Designing a minibinder against a bacterial ParE-like toxin

The target is a bacterial protein with a ParE-like toxin domain.

Target sequence: MTSDTTREFRRRLAALSPDVRAYARRAYARWMRDPWHPSLQFKTIHQTLPIYSVRIGLHWRAIGVKRDDMIVWFWIGSHKHYDQKVEQLRRTQ

The starting binder has 91 residues: MMLTAKEIKSMSLEELMKIVAELLENGGEPEEYVHILAFFNDKELDEFMEYYKKRNGLTDEEIEKKSKELDKNYIKVMGNDEIVEKLYDEQ

Predicted starting complex, target first:
Amino acid sequence: MTSDTTREFRRRLAALSPDVRAYARRAYARWMRDPWHPSLQFKTIHQTLPIYSVRIGLHWRAIGVKRDDMIVWFWIGSHKHYDQKVEQLRRTQ
Amino acid sequence: MMLTAKEIKSMSLEELMKIVAELLENGGEPEEYVHILAFFNDKELDEFMEYYKKRNGLTDEEIEKKSKELDKNYIKVMGNDEIVEKLYDEQ
């Protein structure tokens, strides 16, 4: 499984602290080796669309959409905003 | 004391929250509690933060500061592949 990122994802990532960015890079490397590693909590978060989340820190989550065998990461943020974002995505079906 | 993945899976959320809280209160090393937090889903993590806030009589500002501290320690521990592999290889 491969991945890509949107401009919005990269903008959000660049606004995070250097420590969180470094960990995101390590979590991505771990995801590339084994996307189902338990520490990543990689899972679907939408009832019908192929939208996934991954944990990249205690309080940080990323959201992507699967297209064929590729995940396009389009959102990253704190878990406080994540719950609201997940609800928003579920309503737009 | 460092719980294994097998031990964590066998324990209740209430037991795990108490262990993490006591480690934090008594100056425990991040390696002792971060992997427990890694097993918490979003709801369990939120429940822990409220539990810890109430247990210690913390303000909103104080719990937010603690939350940032935990995130720094989480990143330090879970960013070490050797530690992570050891934590999850005991299945």
């Amino acid at each position: 499984m491969t991945s890509d990122t949107t401009r919005e994802f990269r903008r959000r990532l660049a606004a995070l602290s250097p420590d969180v960015r470094a960990y995101a890079r390590r979590a991505y490397a771990r995801w590339m080796r084994d996307p189902w590693h338990p520490s990543l909590q990689f899972k679907t978060i939408h009832q019908t669309l192929p939208i996934y989340s991954v944990r990249i820190g205690l309080h940080w989550r990323a959201i992507g959409v699967k297209r064929d065998d590729m995940i396009v990461w389009f959102w990253i943020g704190s878990h406080k905003h994540y719950d609201q974002k997940v609800e928003q995505l579920r309503r737009t079906q | 004391m460092m719980l294994t993945a097998k031990e964590i899976k066998s324990m209740s959320l209430e037991e795990l929250m108490k262990i993490v809280a006591e480690l934090l209160e008594n100056g425990g090393e991040p390696e002792e509690y971060v992997h427990i937090l890694a097993f918490f889903n979003d709801k369990e993590l939120d429940e822990f933060m409220e539990y810890y806030k109430k247990r210690n009589g913390l303000t909103d500002e104080e719990i937010e500061k603690k939350s940032k501290e935990l995130d720094k320690n989480y990143i330090k521990v879970m960013g070490n592949d050797e530690i992570v592999e050891k934590l999850y290889d005991e299945q």

The site spans target helices (including V20, Y23, R26, R30 and H79), strands (R55, G57, W60, R61) and loops (including Q41, K43, L58 and H59). All structures and effects on binding here are a model's computed estimates, not measurements. Each design mutates the template, meaning the best binder so far, and is compared with it.

1. Does D71N/Y74Q push the binder's affinity up or down? Prediction: far down. In binder helix 5, D71 hydrogen-bonds to the target's W60 and the backbone of L58 and H59, while Y74 packs against target G57 and L58. The variant has no reliable pose. Losing the charge, the aromatic ring or both could be responsible.

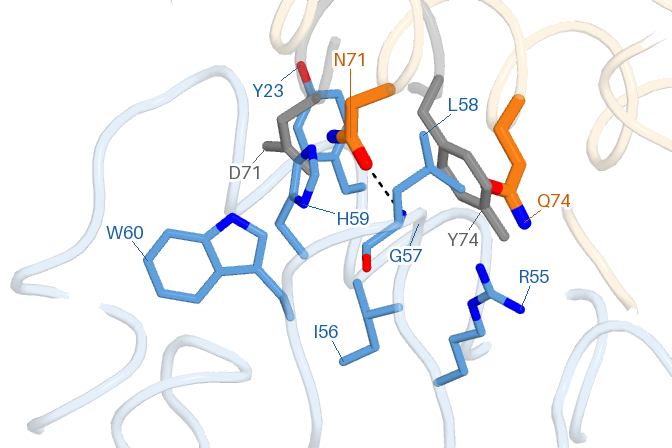
D71N/Y74Q near target G57, L58, H59 and W60, with old side chains gray, new ones orange and target residues blue. Here and below, any dashes link polar atoms that lie close in one sampled model; the text follows the consensus of the predictions, so the two can differ.

2. Does N41A/L70V weaken or strengthen association with the target? Prediction: neither, so the template stays. Binder loop position 41 remains peripheral, while V70 in helix 5 packs against target L58, which L70 only grazed. Binder D42 gains a salt bridge to target R55, but hydrogen bonds to target H59 and W60 disappear, perhaps offsetting the gains.

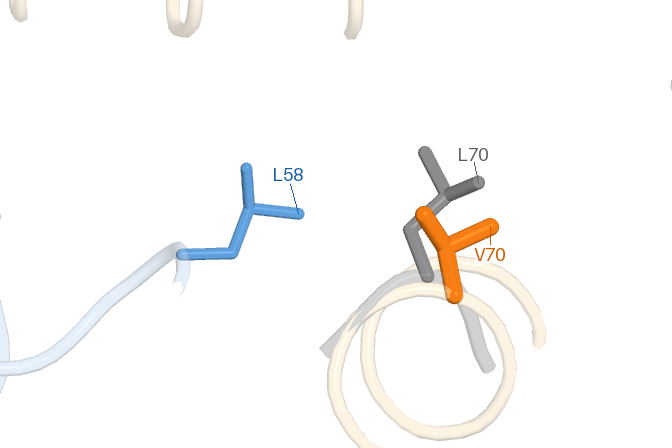
L70V beside target L58.

3. What does E64A/S67D/I75K/V84Y do to affinity? Prediction: it lowers it. In the template, binder E64 pairs with target K80, S67 hydrogen-bonds to H59, I75 packs against V20 and Y23, and V84 rests on R30. No dependable pose emerges. A charged lysine seems ill suited to the nonpolar contact at 75, though any of the mutations could contribute.

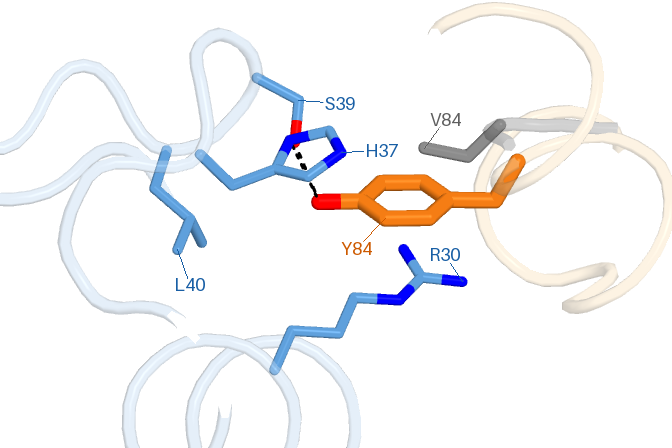
V84Y near target R30, H37 and S39.

4. Is L70I/D71N likely to make the binder stickier? Prediction: no, about the same, and the template stands. Binder I70 packs against target L58. N71 keeps the hydrogen bond to the L58 backbone but loses those to H59 and W60, while binder Y74 gains one to target R55. The charge at 71 appears dispensable here, which casts suspicion on Y74Q in design 1.

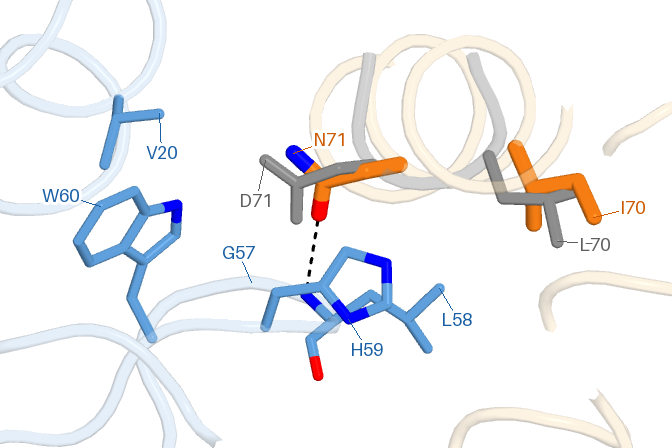
L70I/D71N beside target L58, H59 and W60.

5. Which way does affinity move with E47S/K54E/S67A/M78L? Prediction: downward. Binder E47 and K54, in helix 4, have no lasting target contacts. Alanine removes the S67 hydroxyl beside target H59, and branched leucine replaces the flexible M78 that lies against target Y23. With the pose uncertain, the cause remains open.

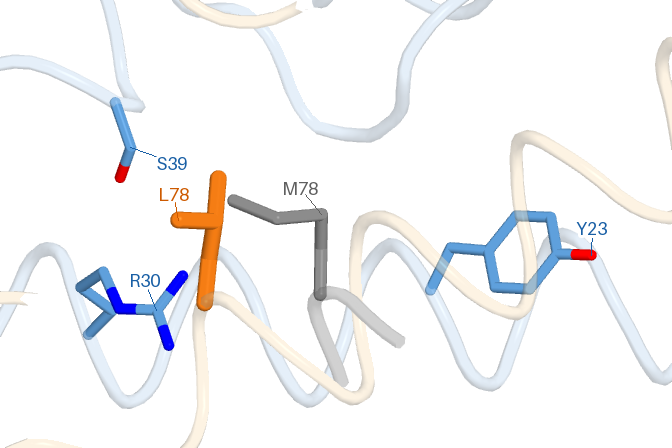
M78L near target Y23, R30 and S39.

6. Does F39Y/D71E/K72M/Y74K bind better than the template? Prediction: no, far more poorly. Binder F39 and K72 only brush the target, but D71 and Y74 sit against its G57–W60 stretch. The model cannot place the variant convincingly. Plausibly, glutamate overreaches the aspartate's hydrogen-bond partners, and lysine cannot supply tyrosine's flat packing surface.

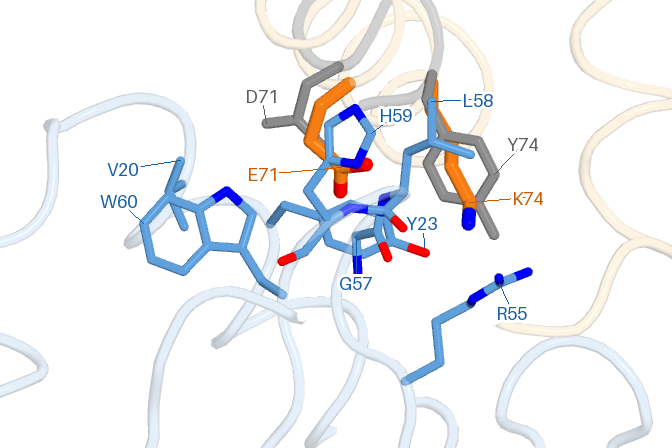
D71E/Y74K laid onto the template's pose, near target G57, L58, H59 and W60.

7. Would you expect D71H/Y74D to push affinity up or down? Prediction: sharply down. Histidine brings a ring into the binder's hydrogen-bonding position beside target L58 and H59, and aspartate puts a short, charged group where tyrosine covered G57 and L58. No trustworthy pose remains. Lost aromatic packing is again a likely contributor.

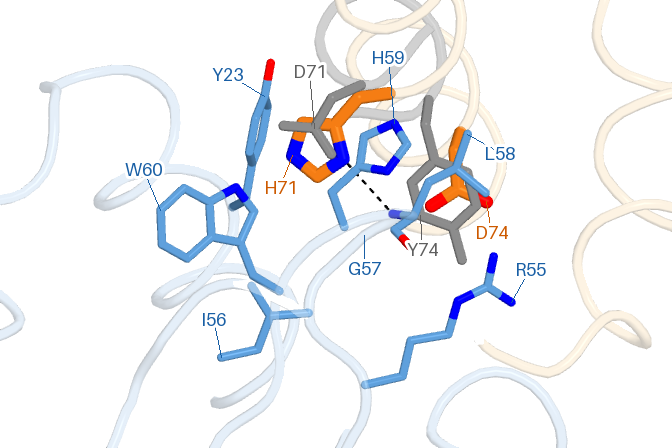
D71H/Y74D near target G57, L58, H59 and W60.

8. Does A38V/F40Q/S67F/L70F weaken or strengthen the association? Prediction: it weakens it greatly, leaving the pose unresolved. Binder A38 and F40 make backbone hydrogen bonds to target Q41 and R55, so new side chains might act by shifting that backbone. Phenylalanines at 67 and 70 could also crowd target H59 and L58.

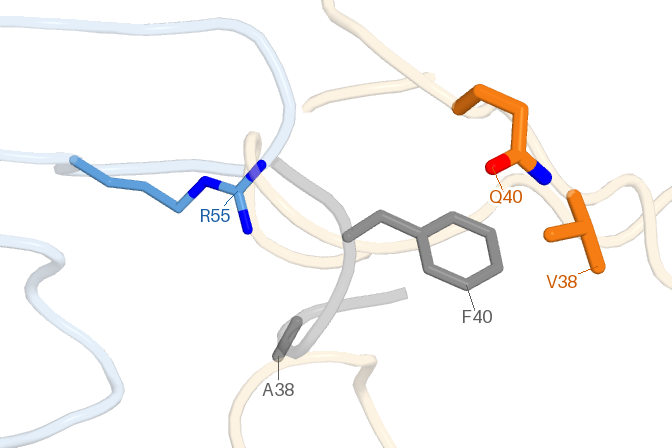
A38V/F40Q laid onto the template's pose, beside target R55.

9. What does D42G/M78F do to affinity? Prediction: it lowers it, and no clear pose forms. Binder D42 in helix 4 makes a salt bridge with target R61 and packs against Y82. Glycine gives up both and tends to loosen helices. Phenylalanine may also fit less well than methionine against target Y23, but the two effects cannot be separated.

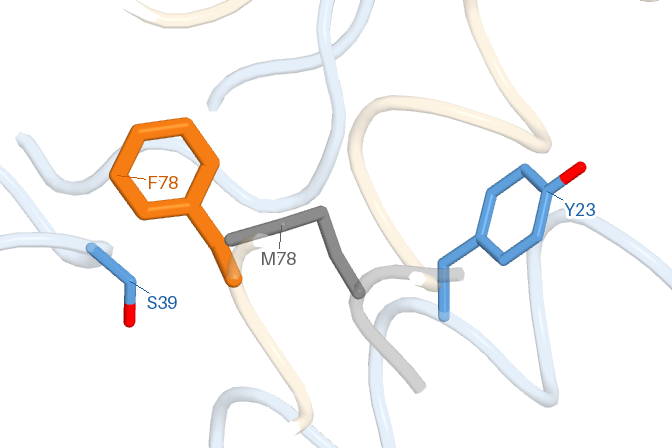
M78F beside target Y23 and S39.

10. Should L37M/A38M/L45F/V84D make the binder stickier? Prediction: no, essentially unchanged, so it is not kept. Binder M37 and F45 preserve nonpolar packing on target L58. M38 trades backbone hydrogen bonds for packing on target P38 and S39, and D84 adds a salt bridge to R30. Binder D71 loses its bonds to target H59 and W60, so gains and losses may cancel.

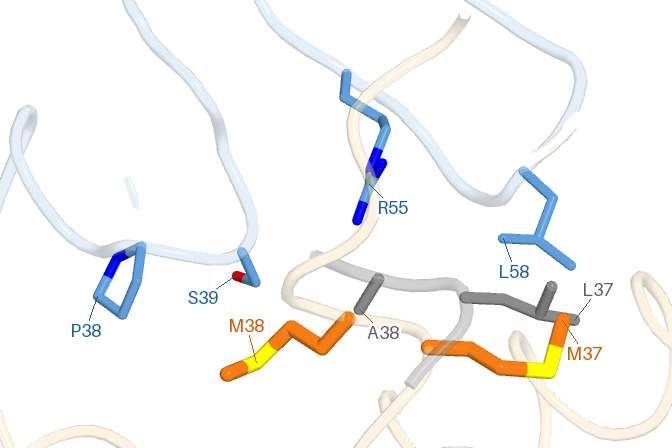
L37M/A38M near target P38, S39, R55 and L58.

11. In which direction does H35K/N41D/S67A/D89E move affinity? Prediction: upward, making this the new template. Binder A67 still packs on target H59, without serine's hydrogen bonds. K35 and E89 make no lasting contact, and D41 only skims target Q41 and R55. Alanine may steady helix 5, and D41 may suit the positive surroundings, but the contacts do not explain the gain. S67A alone probably does not account for design 5.

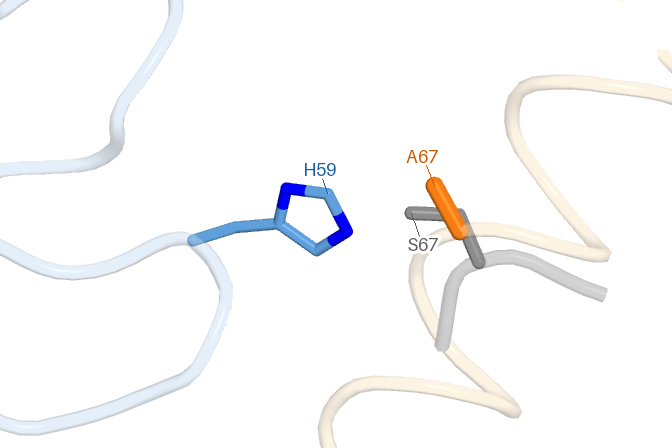
S67A beside target H59.

12. Is L37Q/L45N/K72N/M78F a better binder than the template? Prediction: no, a poorer one, which docks differently. Binder L37 and L45 had packed on target L58. Now Q37 grazes target E8 and F74, N45 hydrogen-bonds to E8 and R12, and F78 lies on A24, R25 and Y28; position 72 stays clear. Making both leucines polar plausibly undermines the original grip.

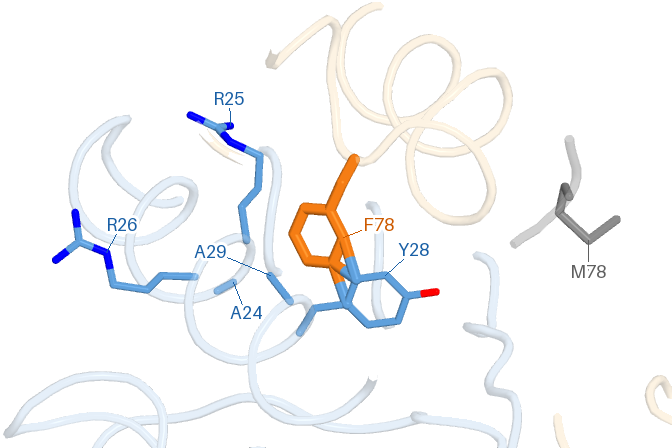
M78F near target A24, R25 and Y28, with the old binder laid onto the new pose.

13. Does D42I/Y74V send affinity up or down? Prediction: far down, with no credible pose. Binder D42 pairs with target K43 and R61 in this template, which isoleucine cannot do. Valine at 74 is nonpolar but probably too short to cover target G57 and L58. Either loss could be decisive.

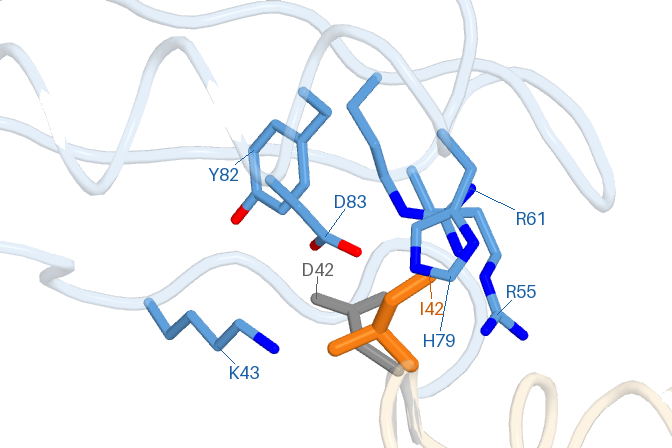
D42I laid onto the template's pose, near target K43, R55 and R61.

14. Is the association weaker or stronger with L70D/Y74H? Prediction: much weaker, and the placement is uncertain. Aspartate at binder position 70 sets a charge beside nonpolar target L58, where valine and isoleucine were tolerated. Histidine keeps a ring at 74, but a smaller, more polar one that may pack poorly on target G57 and L58.

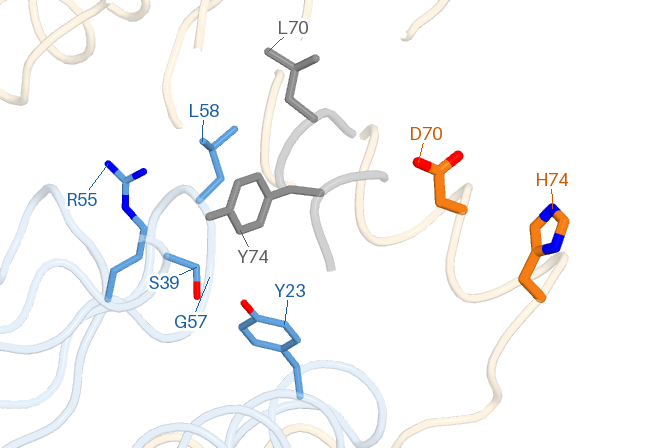
L70D/Y74H laid onto the template's pose, near target G57 and L58.

15. What does A38E/A67L/D71N/I75M do to affinity? Prediction: it lowers it greatly. Binder E38 gains a salt bridge to target R55, and L67 still packs on H59. However, N71 turns toward target Y23, losing H59 and W60, and M75 leaves V20 for R26 and G57. Binder F40 loses its backbone hydrogen bonds, and D42 its pairing with target K43. This rearrangement seems to cost more than the new contacts repay.

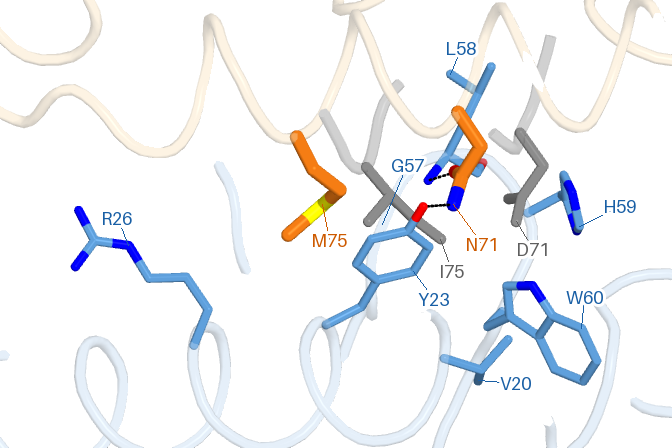
D71N/I75M near target V20, Y23, R26, L58 and W60.

16. Is D81N/L87Y likely to make the binder stickier? Prediction: yes, and it becomes the template. In binder helix 6, N81 replaces salt bridges to target R26 and R30 with a hydrogen bond to R30, while Y87 makes no lasting contact. Binder D42 adds a salt bridge to target R55. That may help, but the contacts do not show which mutation deserves credit.

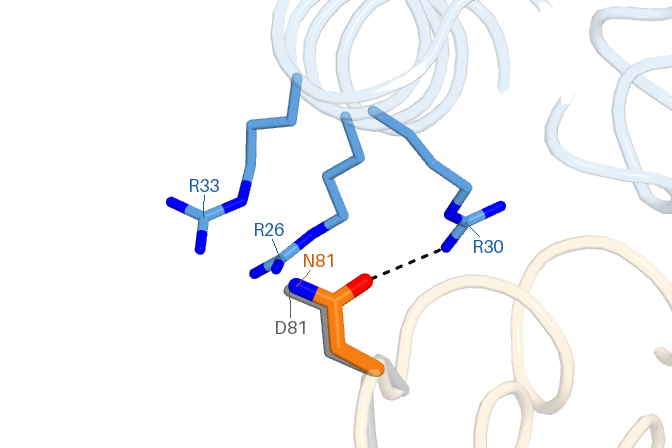
D81N near target R26, R30 and R33.

17. Which way does affinity go with L45I/L70V/I75M/Y88H? Prediction: steeply downward, without a convincing pose. Binder L45 packs on target L58, I75 on V20 and Y23, and Y88 on H37, P38 and S39. L70V was tolerated in design 2, so altered shape at the other positions is the likelier cause.

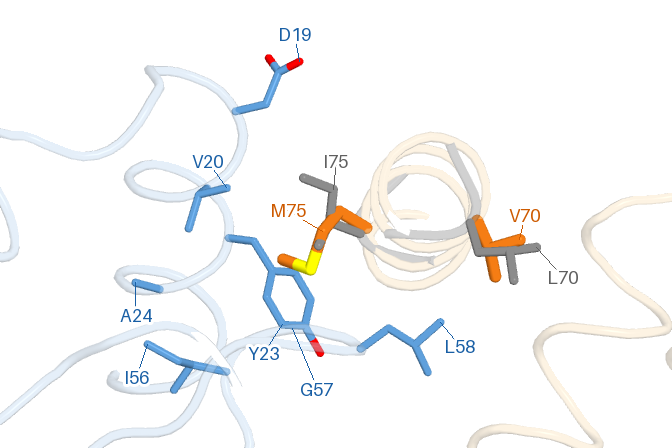
L70V/I75M laid onto the template's pose, near target V20, Y23 and L58.

18. Does D42E/L45R/L70F/I75L outperform the template as a binder? Prediction: no, it is far poorer, with no settled pose. Glutamate keeps binder D42's charge but may fit less well among target K43, R55 and R61. Arginine at 45 brings charge to target L58, phenylalanine at 70 adds bulk there, and leucine at 75 changes the branching against V20 and Y23. Any could contribute.

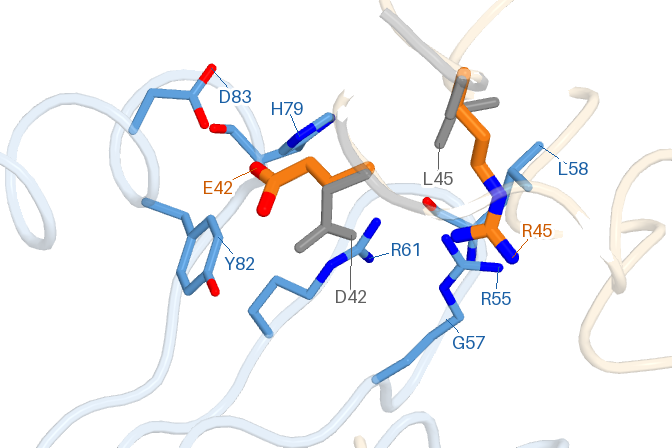
D42E/L45R laid onto the template's pose, near target R55, L58 and R61.

The best binder is design 16, carrying H35K/N41D/S67A/D81N/L87Y/D89E. It is predicted to bind far better than the start, with a confidently modelled interface.

Final sequence: MMLTAKEIKSMSLEELMKIVAELLENGGEPEEYVKILAFFDDKELDEFMEYYKKRNGLTDEEIEKKAKELDKNYIKVMGNNEIVEKYYEEQ

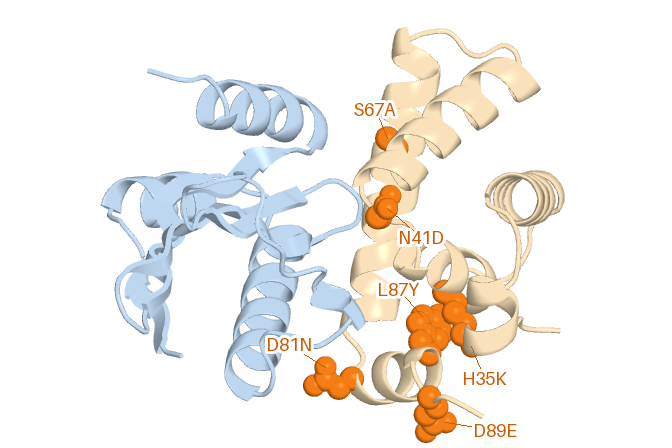
The final complex, with the target pale blue, the binder pale orange and side chains that differ from the start as orange spheres.

What does this target want from a binder? The predictions favor nonpolar packing around target L58, supplied by binder L37, L45 and Y74. Methionine at 37 and phenylalanine at 45 are tolerated, as are valine and isoleucine at 70. Every design replacing Y74 fares far worse, and every design replacing I75 or M78, which meet target Y23, also loses ground, though each carries other mutations too. Binder V84 and Y88 extend the packing to target R30 and H37–S39.

For polar contacts, the predictions favor aspartate at binder position 42, facing target K43, R55 and R61, and an undisturbed backbone around F40. Position 71 suits a short hydrogen-bonding side chain, with aspartate the safer choice and asparagine tolerated in one setting. Alanine at 67 and asparagine at 81 belong to the best design, so not every hydrogen bond or salt bridge needs keeping. The predictions argue against charged or polar replacements for the nonpolar residues around target L58, bulky side chains at binder 67, and counting on an added salt bridge to make up for disturbed packing.